Designing a nanobody against a beta-propeller repeat protein

The target is a PQQ-binding-like beta-propeller repeat protein from Gemmatimonadaceae, possibly one domain of it. Its site combines the N-terminal strand with neighbouring strands and loops, offering exposed backbone alongside polar and hydrophobic side chains.

Target sequence: MARSRISNVIYVGVGSHVVAIQASSGEELWRTKLKNSSFVTVSLEGDALYAGAGGEVFCLEPTSGQILWHNKLKGLGLGIVAFTGSSVSAAQAAAMAAQAAATTAATV

Starting nanobody: QVQLQESGGGLEQPGGSLRLSCATSGVTFSINREGWYRQAPGKQRELVATFTSNGNTNYADFVEGRFTISRDNAKNTVYLQMNGLRPEDTAVYYCHAIRFGRGGTEVYDYWGQGTQVTVSS

Predicted structure:
Amino acid sequence: MARSRISNVIYVGVGSHVVAIQASSGEELWRTKLKNSSFVTVSLEGDALYAGAGGEVFCLEPTSGQILWHNKLKGLGLGIVAFTGSSVSAAQAAAMAAQAAATTAATV
Amino acid sequence: QVQLQESGGGLEQPGGSLRLSCATSGVTFSINREGWYRQAPGKQRELVATFTSNGNTNYADFVEGRFTISRDNAKNTVYLQMNGLRPEDTAVYYCHAIRFGRGGTEVYDYWGQGTQVTVSS
């Protein structure tokens, strides 16, 4: 009988990616690149994993990181996408705004 | 009931090649990540290579391009092609598989019993 081990999964948003991590080992399970953004928000809702990056929303399959759908939310800018039941601190919002401004200036 | 069966280990000369195989059985749902670990006597088990269901691969730095992980989906078999073998590659090589539980909140990992690779000095 093969011995299985159960571990929780951590989903994080960082560096334009969503990353799934095995909690017991810290090992990366998968990563998915989204829109270029220093800040990626994530929310696991039931069987669906949602991510916000650069004012756009993505839905990912939690077990593979496959993007199931993507909504650009045209016309709403590049801000933080906040999901219900979570919050983004004022410091995080300010950091994201400053980063976005710096990125735009660098690409002149 | 998930079973992982390694094969392909053995004795080889420096610079030689081996191909390890890991057949997976007893699974009613997809395996999400597969990989190879190795453990030499007196050392901790260490990652060699991984393959994820989305096609990404990852290799430990010591592999230095010498090993290749691949999968034959028709045979439910994962391979580790080992070229340019060195005496320090001598270890027991373990097949490892991870599947996600329902809803993506948990993972289950499974280990094979290991296959010995010996590279003469």

Numbering runs sequentially along each chain, rather than by an antibody scheme. All structures and effects on binding are computed by a prediction model, not measured. Each candidate carries replacements in the binder and is compared with the reference, the best design so far, initially the starting nanobody.

1. Problem: Gain, loss or no change from G103S? Solution: A predicted loss. Gly103, in CDR3, only grazes target Leu44, Gly46, Asp47 and Pro62, and the serine candidate cannot be placed reliably. The loop may need glycine's flexibility here.

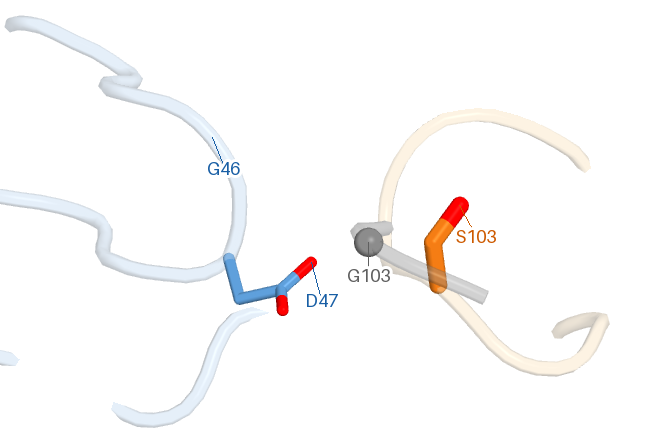
G103S near target Gly46 and Asp47, with the old side chain gray, the new one orange and target residues blue. Dashes in these pictures mark polar contacts in a single prediction; only those that persist from model to model count as bonds in the text.

2. Problem: Would you keep the S53N, F100A candidate or drop it? Solution: Drop it; predicted binding suffers. Ser53 in CDR2 has no lasting contact, whereas Phe100 in CDR3 rests against target Val9, Leu29, Trp30 and Thr63. No dependable complex emerges. Losing the ring is a plausible cause, though neither replacement is tested alone.

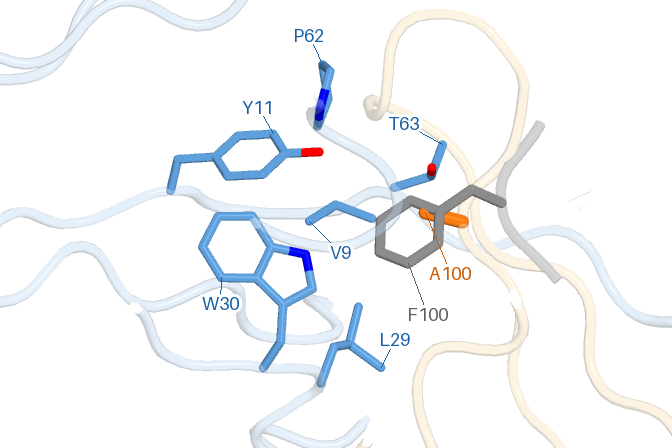
F100A beside target Val9, Leu29, Trp30 and Thr63.

3. Problem: Tell me whether the N32Y, E106L candidate gains or loses affinity. Solution: Neither; predicted affinity is about the same, so the reference stays. In CDR1, Tyr32 trades a hydrogen bond to target Thr63's backbone for one to Leu29's, and lies against both. In CDR3, Leu106 keeps target Ile6 and adds Asn8. Lost packing by binder Arg33 and Phe100 may offset these additions.

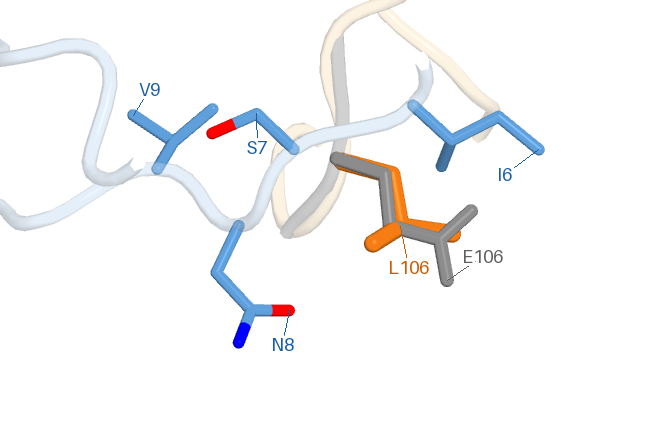
E106L beside target Ile6 and Asn8.

4. Problem: Gain, loss or no change from F100I with E106I? Solution: Essentially no predicted change, and neither is retained. Ile100 keeps target Val9, Leu29 and Thr63 but misses Trp30, while Ile106 meets Ile6 as glutamate does. Position 106 apparently needs no charge.

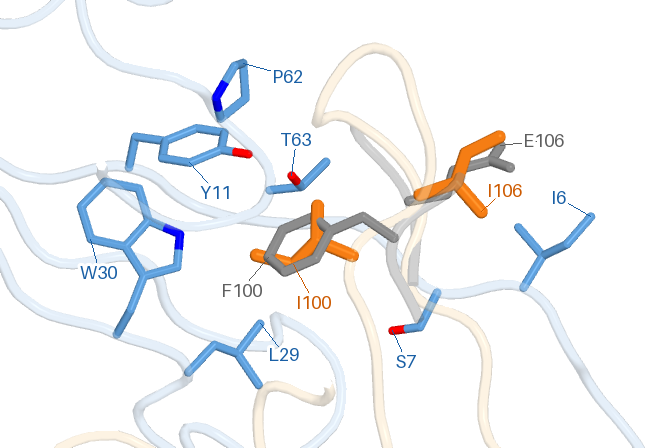
F100I and E106I with target Ile6, Leu29, Trp30 and Thr63.

5. Problem: Would you keep the D109W candidate? Solution: Drop it; modelled binding weakens. Asp109 in CDR3 pairs its backbone with target Arg5 and forms a salt bridge with it. Bulky, neutral tryptophan cannot supply that charge, which may explain why its binding position is uncertain.

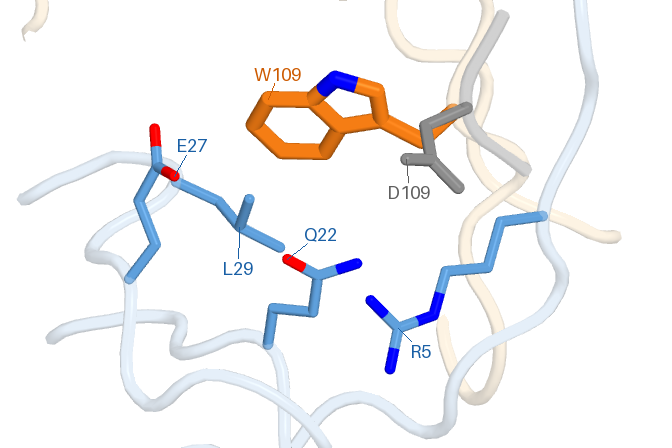
D109W near target Arg5 and Gln22.

6. Problem: Tell me whether G104Y gains or loses affinity. Solution: It gains predicted affinity and becomes the reference. Gly104 in CDR3 offers only a backbone hydrogen bond to target Tyr11. Tyrosine preserves it and lays its ring against target Asp47, Pro62 and Thr63, probably covering surface that glycine leaves bare.

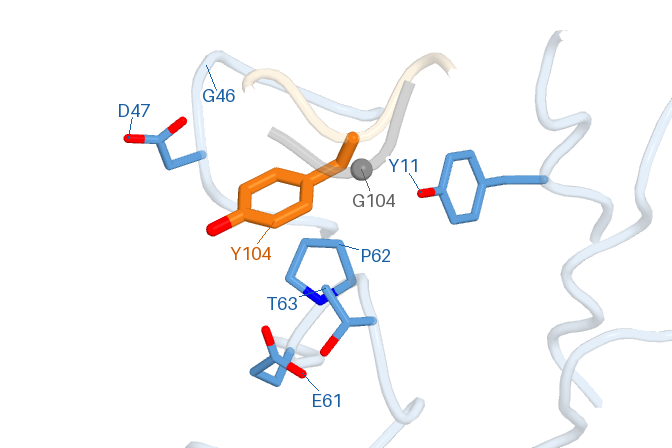
G104Y among target Tyr11, Asp47, Pro62 and Thr63.

7. Problem: Gain, loss or no change from R33S with N54K? Solution: A predicted loss, with no reliable placement. In the reference, CDR1's Arg33 makes a salt bridge with target Glu27, bonds to Glu28's backbone and leans on Leu29. CDR2's Asn54 bonds to target Ser64's backbone. Short serine or long, charged lysine could disrupt these contacts.

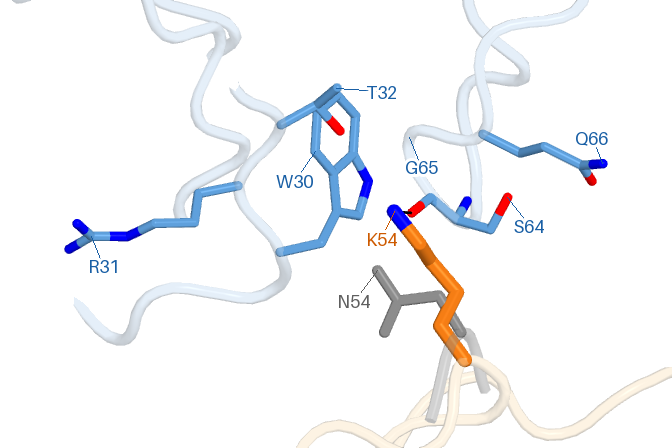
N54K near target Ser64 and Gln66.

8. Problem: Would you keep the N56Y candidate? Solution: Drop it; predicted binding suffers greatly. Asn56 in CDR2 has no consistent target partner, yet tyrosine leaves the model without a convincing complex. The contacts do not explain this.

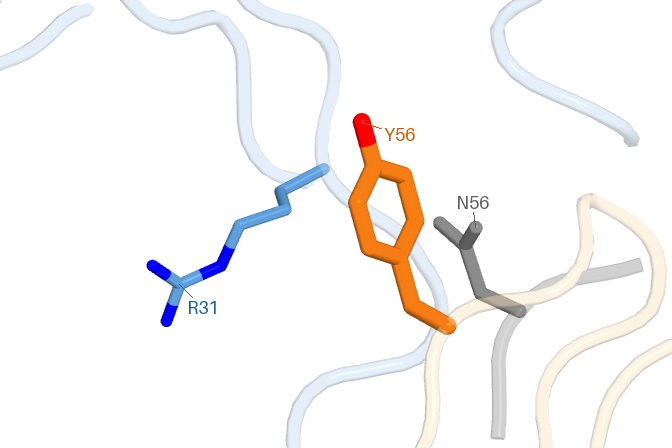
N56Y near target Arg31.

9. Problem: Does the N32D, V107P candidate gain or lose affinity? Solution: It loses much of its predicted affinity. Asn32 hydrogen-bonds to target Thr63, while CDR3's Val107 pairs backbones with Ser7 and touches Val9 and Gln22. The candidate finds no settled position. Proline lacks a backbone NH and may break the strand pairing, although aspartate's new charge could also matter.

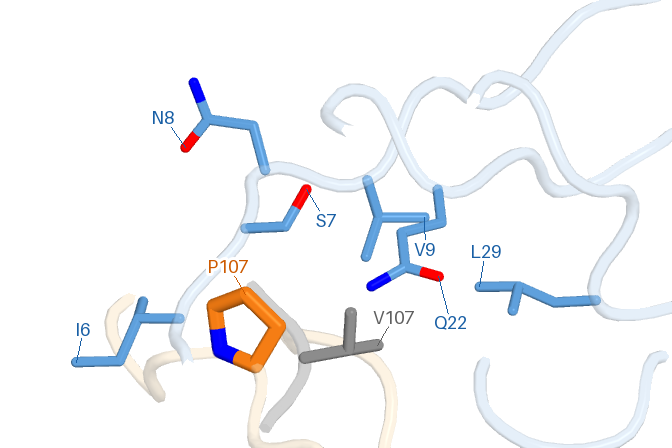
V107P laid onto the earlier design's pose, beside target Ser7, Val9 and Gln22.

10. Problem: Gain, loss or no change from I98V? Solution: Little predicted change, so isoleucine stays. Ile98 in CDR3 just brushes target Gln22 and Leu29, and the shorter valine makes no regular contact. There seems to be little to lose.

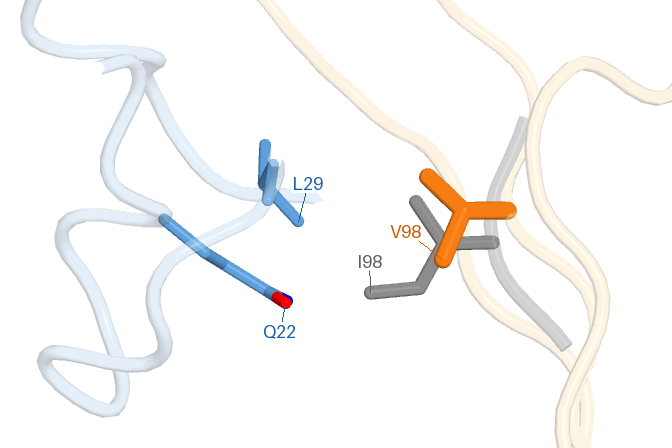
I98V near target Gln22 and Leu29.

11. Problem: Would you keep the N56R, F100W candidate? Solution: Keep it as the new reference; predicted binding improves. Arg56 reaches target Ser64's backbone, which asparagine does not. Trp100 gives up target Val9 but keeps Leu29 and Thr63, adds Trp30 and hydrogen-bonds to Tyr11. Its indole offers both a broad face and a donor, though either replacement could drive the gain.

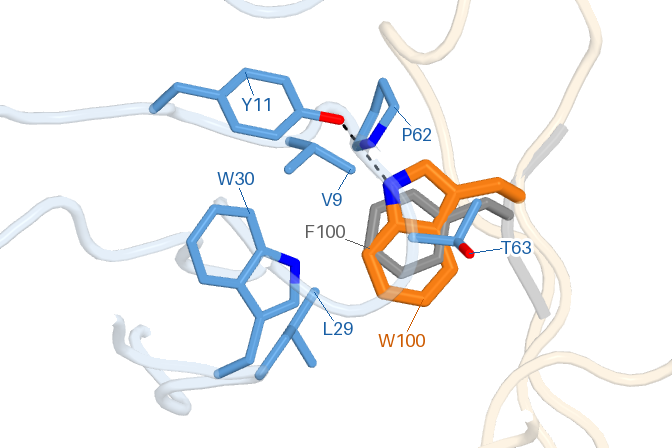
F100W among target Tyr11, Leu29, Trp30 and Thr63.

12. Problem: Tell me whether the T52F, I98M candidate gains or loses affinity. Solution: It gains predicted affinity, and both replacements join the reference. Thr52 in CDR2 has no stable contact, whereas Phe52 settles against target Trp30 and Ser64. Flexible Met98 packs against target Leu29, which isoleucine only skims. Larger hydrophobic side chains probably close gaps, but their shares cannot be separated.

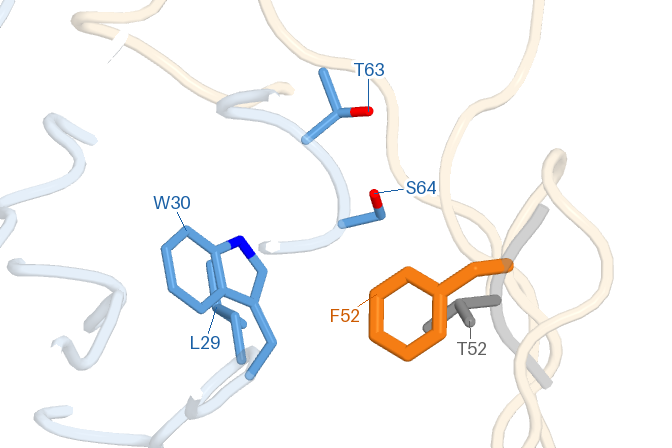
T52F beside target Trp30 and Ser64.

13. Problem: Gain, loss or no change from R33L with F52L? Solution: A predicted loss. Leu33 still meets target Leu29 but cannot make arginine's hydrogen bond to its backbone. Leu52 scarcely reaches target Trp30 and Ser64, and binder Asn54 loses its bonds to Ser64 and Gln66. Hydrophobicity alone seems insufficient for this pair.

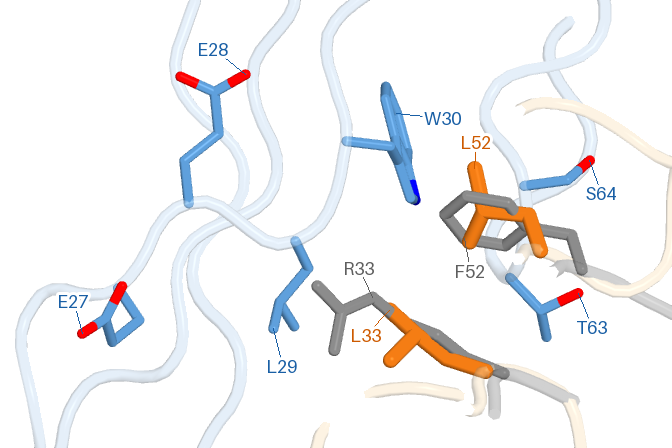
F52L and R33L near target Leu29, Trp30 and Ser64.

14. Problem: Would you keep the M98F, Y108Q candidate? Solution: Drop it; predicted binding falls sharply. Phe98 adds target Gln22 to Leu29. In CDR3, Gln108 keeps tyrosine's contact with target Ile6, adds Arg5 and bonds to Ser4. Binder Asn32, Arg33 and Tyr37 shift or lose contacts, but this does not clearly explain so large a decline.

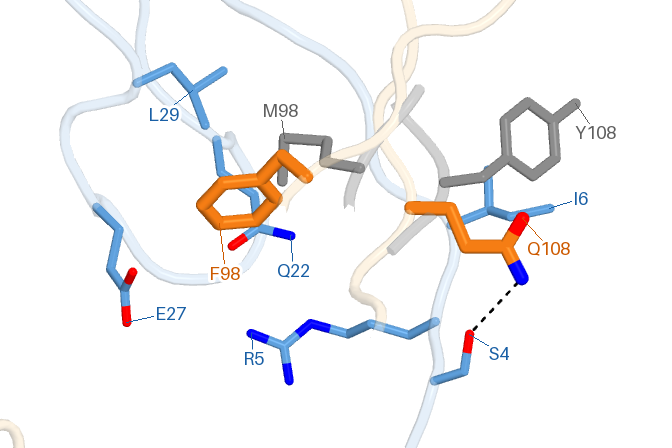
Y108Q and M98F with target Ser4, Ile6, Gln22 and Leu29.

15. Problem: Does the M98T, V107L candidate gain or lose affinity? Solution: It loses heavily in predicted affinity and cannot be positioned with confidence. Threonine may fall short of target Leu29, which Met98 touches. Leucine lacks valine's strand-favoring beta branch and may fit poorly against target Ser7 and Val9. Either could be responsible.

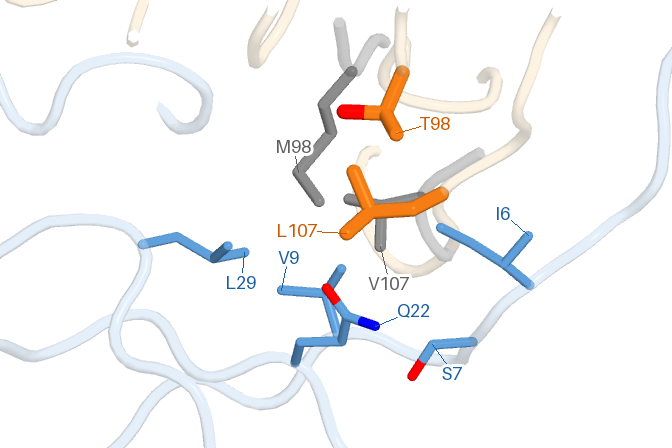
V107L and M98T near target Ser7, Val9 and Leu29.

16. Problem: Gain, loss or no change from G103K with Y104E? Solution: A large predicted loss, with no trustworthy complex. Gly103 lies lightly against target Leu44 and Gly46, while Tyr104 covers Leu44, Asp47, Pro62 and Thr63. Glutamate removes the ring and may repel Asp47, and lysine, like serine earlier, may restrict the loop.

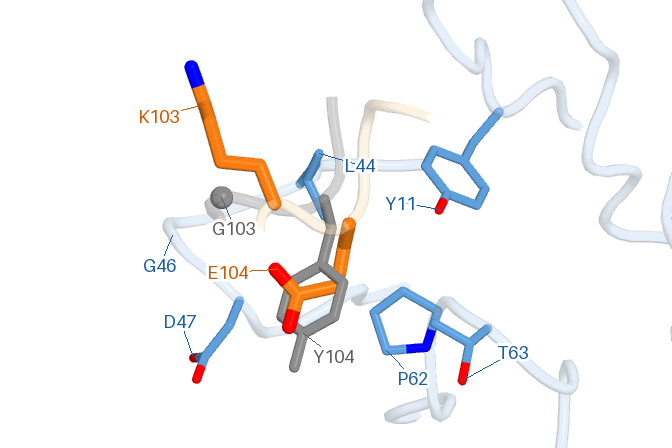
Y104E and G103K near target Leu44, Asp47, Pro62 and Thr63.

17. Problem: Would you keep the Y110M candidate? Solution: Drop it; modelled binding is far weaker. Tyr110 in CDR3 rests on target Ser4, and the methionine candidate has no clear docking position. That modest contact hardly explains the loss; the ring may also support the loop.

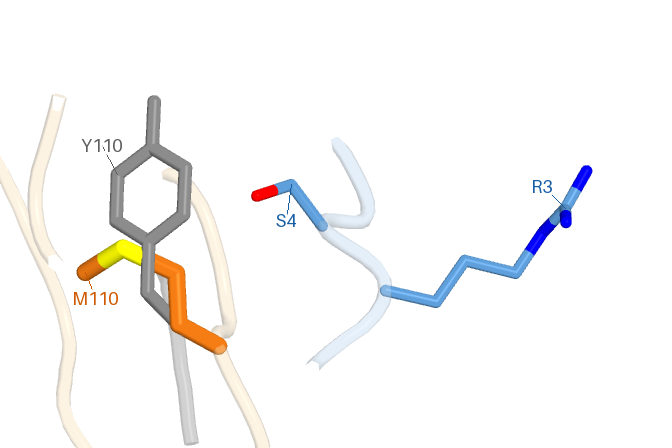
Y110M beside target Arg3 and Ser4.

18. Problem: Tell me whether the R56S, W100F candidate gains or loses affinity. Solution: Predicted affinity drops steeply. Ser56 loses arginine's bonds to the backbones of target Arg31 and Ser64. Phe100 keeps the packing and regains target Val9, but cannot hydrogen-bond to Tyr11. These polar links probably matter, although the two positions again change together.

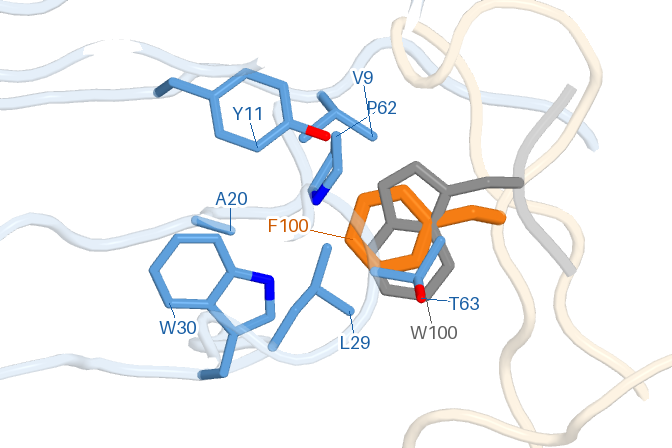
W100F among target Val9, Tyr11, Leu29 and Trp30.

The best design is candidate 12, carrying T52F, N56R, I98M, F100W and G104Y. It is predicted to bind far better than the start, with moderate confidence in its interface.

Final nanobody: QVQLQESGGGLEQPGGSLRLSCATSGVTFSINREGWYRQAPGKQRELVATFFSNGRTNYADFVEGRFTISRDNAKNTVYLQMNGLRPEDTAVYYCHAMRWGRGYTEVYDYWGQGTQVTVSS

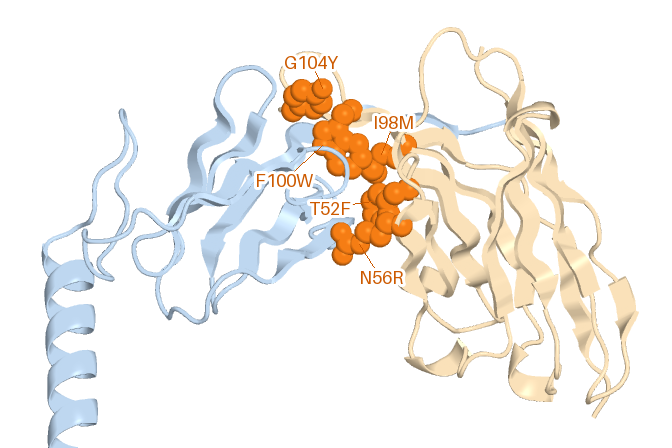
The final complex, with the target pale blue, the binder pale orange and side chains that differ from the start as orange spheres.

What does this target want? The predictions favor a CDR3 that pairs like a strand, with Thr105, Val107 and Asp109 bonding to the backbones of target Val9, Ser7 and Arg5, and Asp109 matching Arg5's charge. They favor a ring at binder position 104, the only improvement isolated by a single replacement, and Tyr110 beside target Ser4.

With evidence from paired replacements, they also favor Phe52, Met98 and Trp100 over the target's patch around Leu29 and Trp30. Long or polar donors complete the interface: binder Arg33, Asn54 and Arg56 bond to the target's backbone and loop residues, while framework Tyr37 bonds to target Glu27. Binder position 106 appears tolerant.

The predictions argue against replacing Gly103, Asp109 or Tyr110 and against tyrosine at 56. More tentatively, they discourage proline or leucine at 107, an acid at 104, and shrinking the side chains at 33, 52 or 56.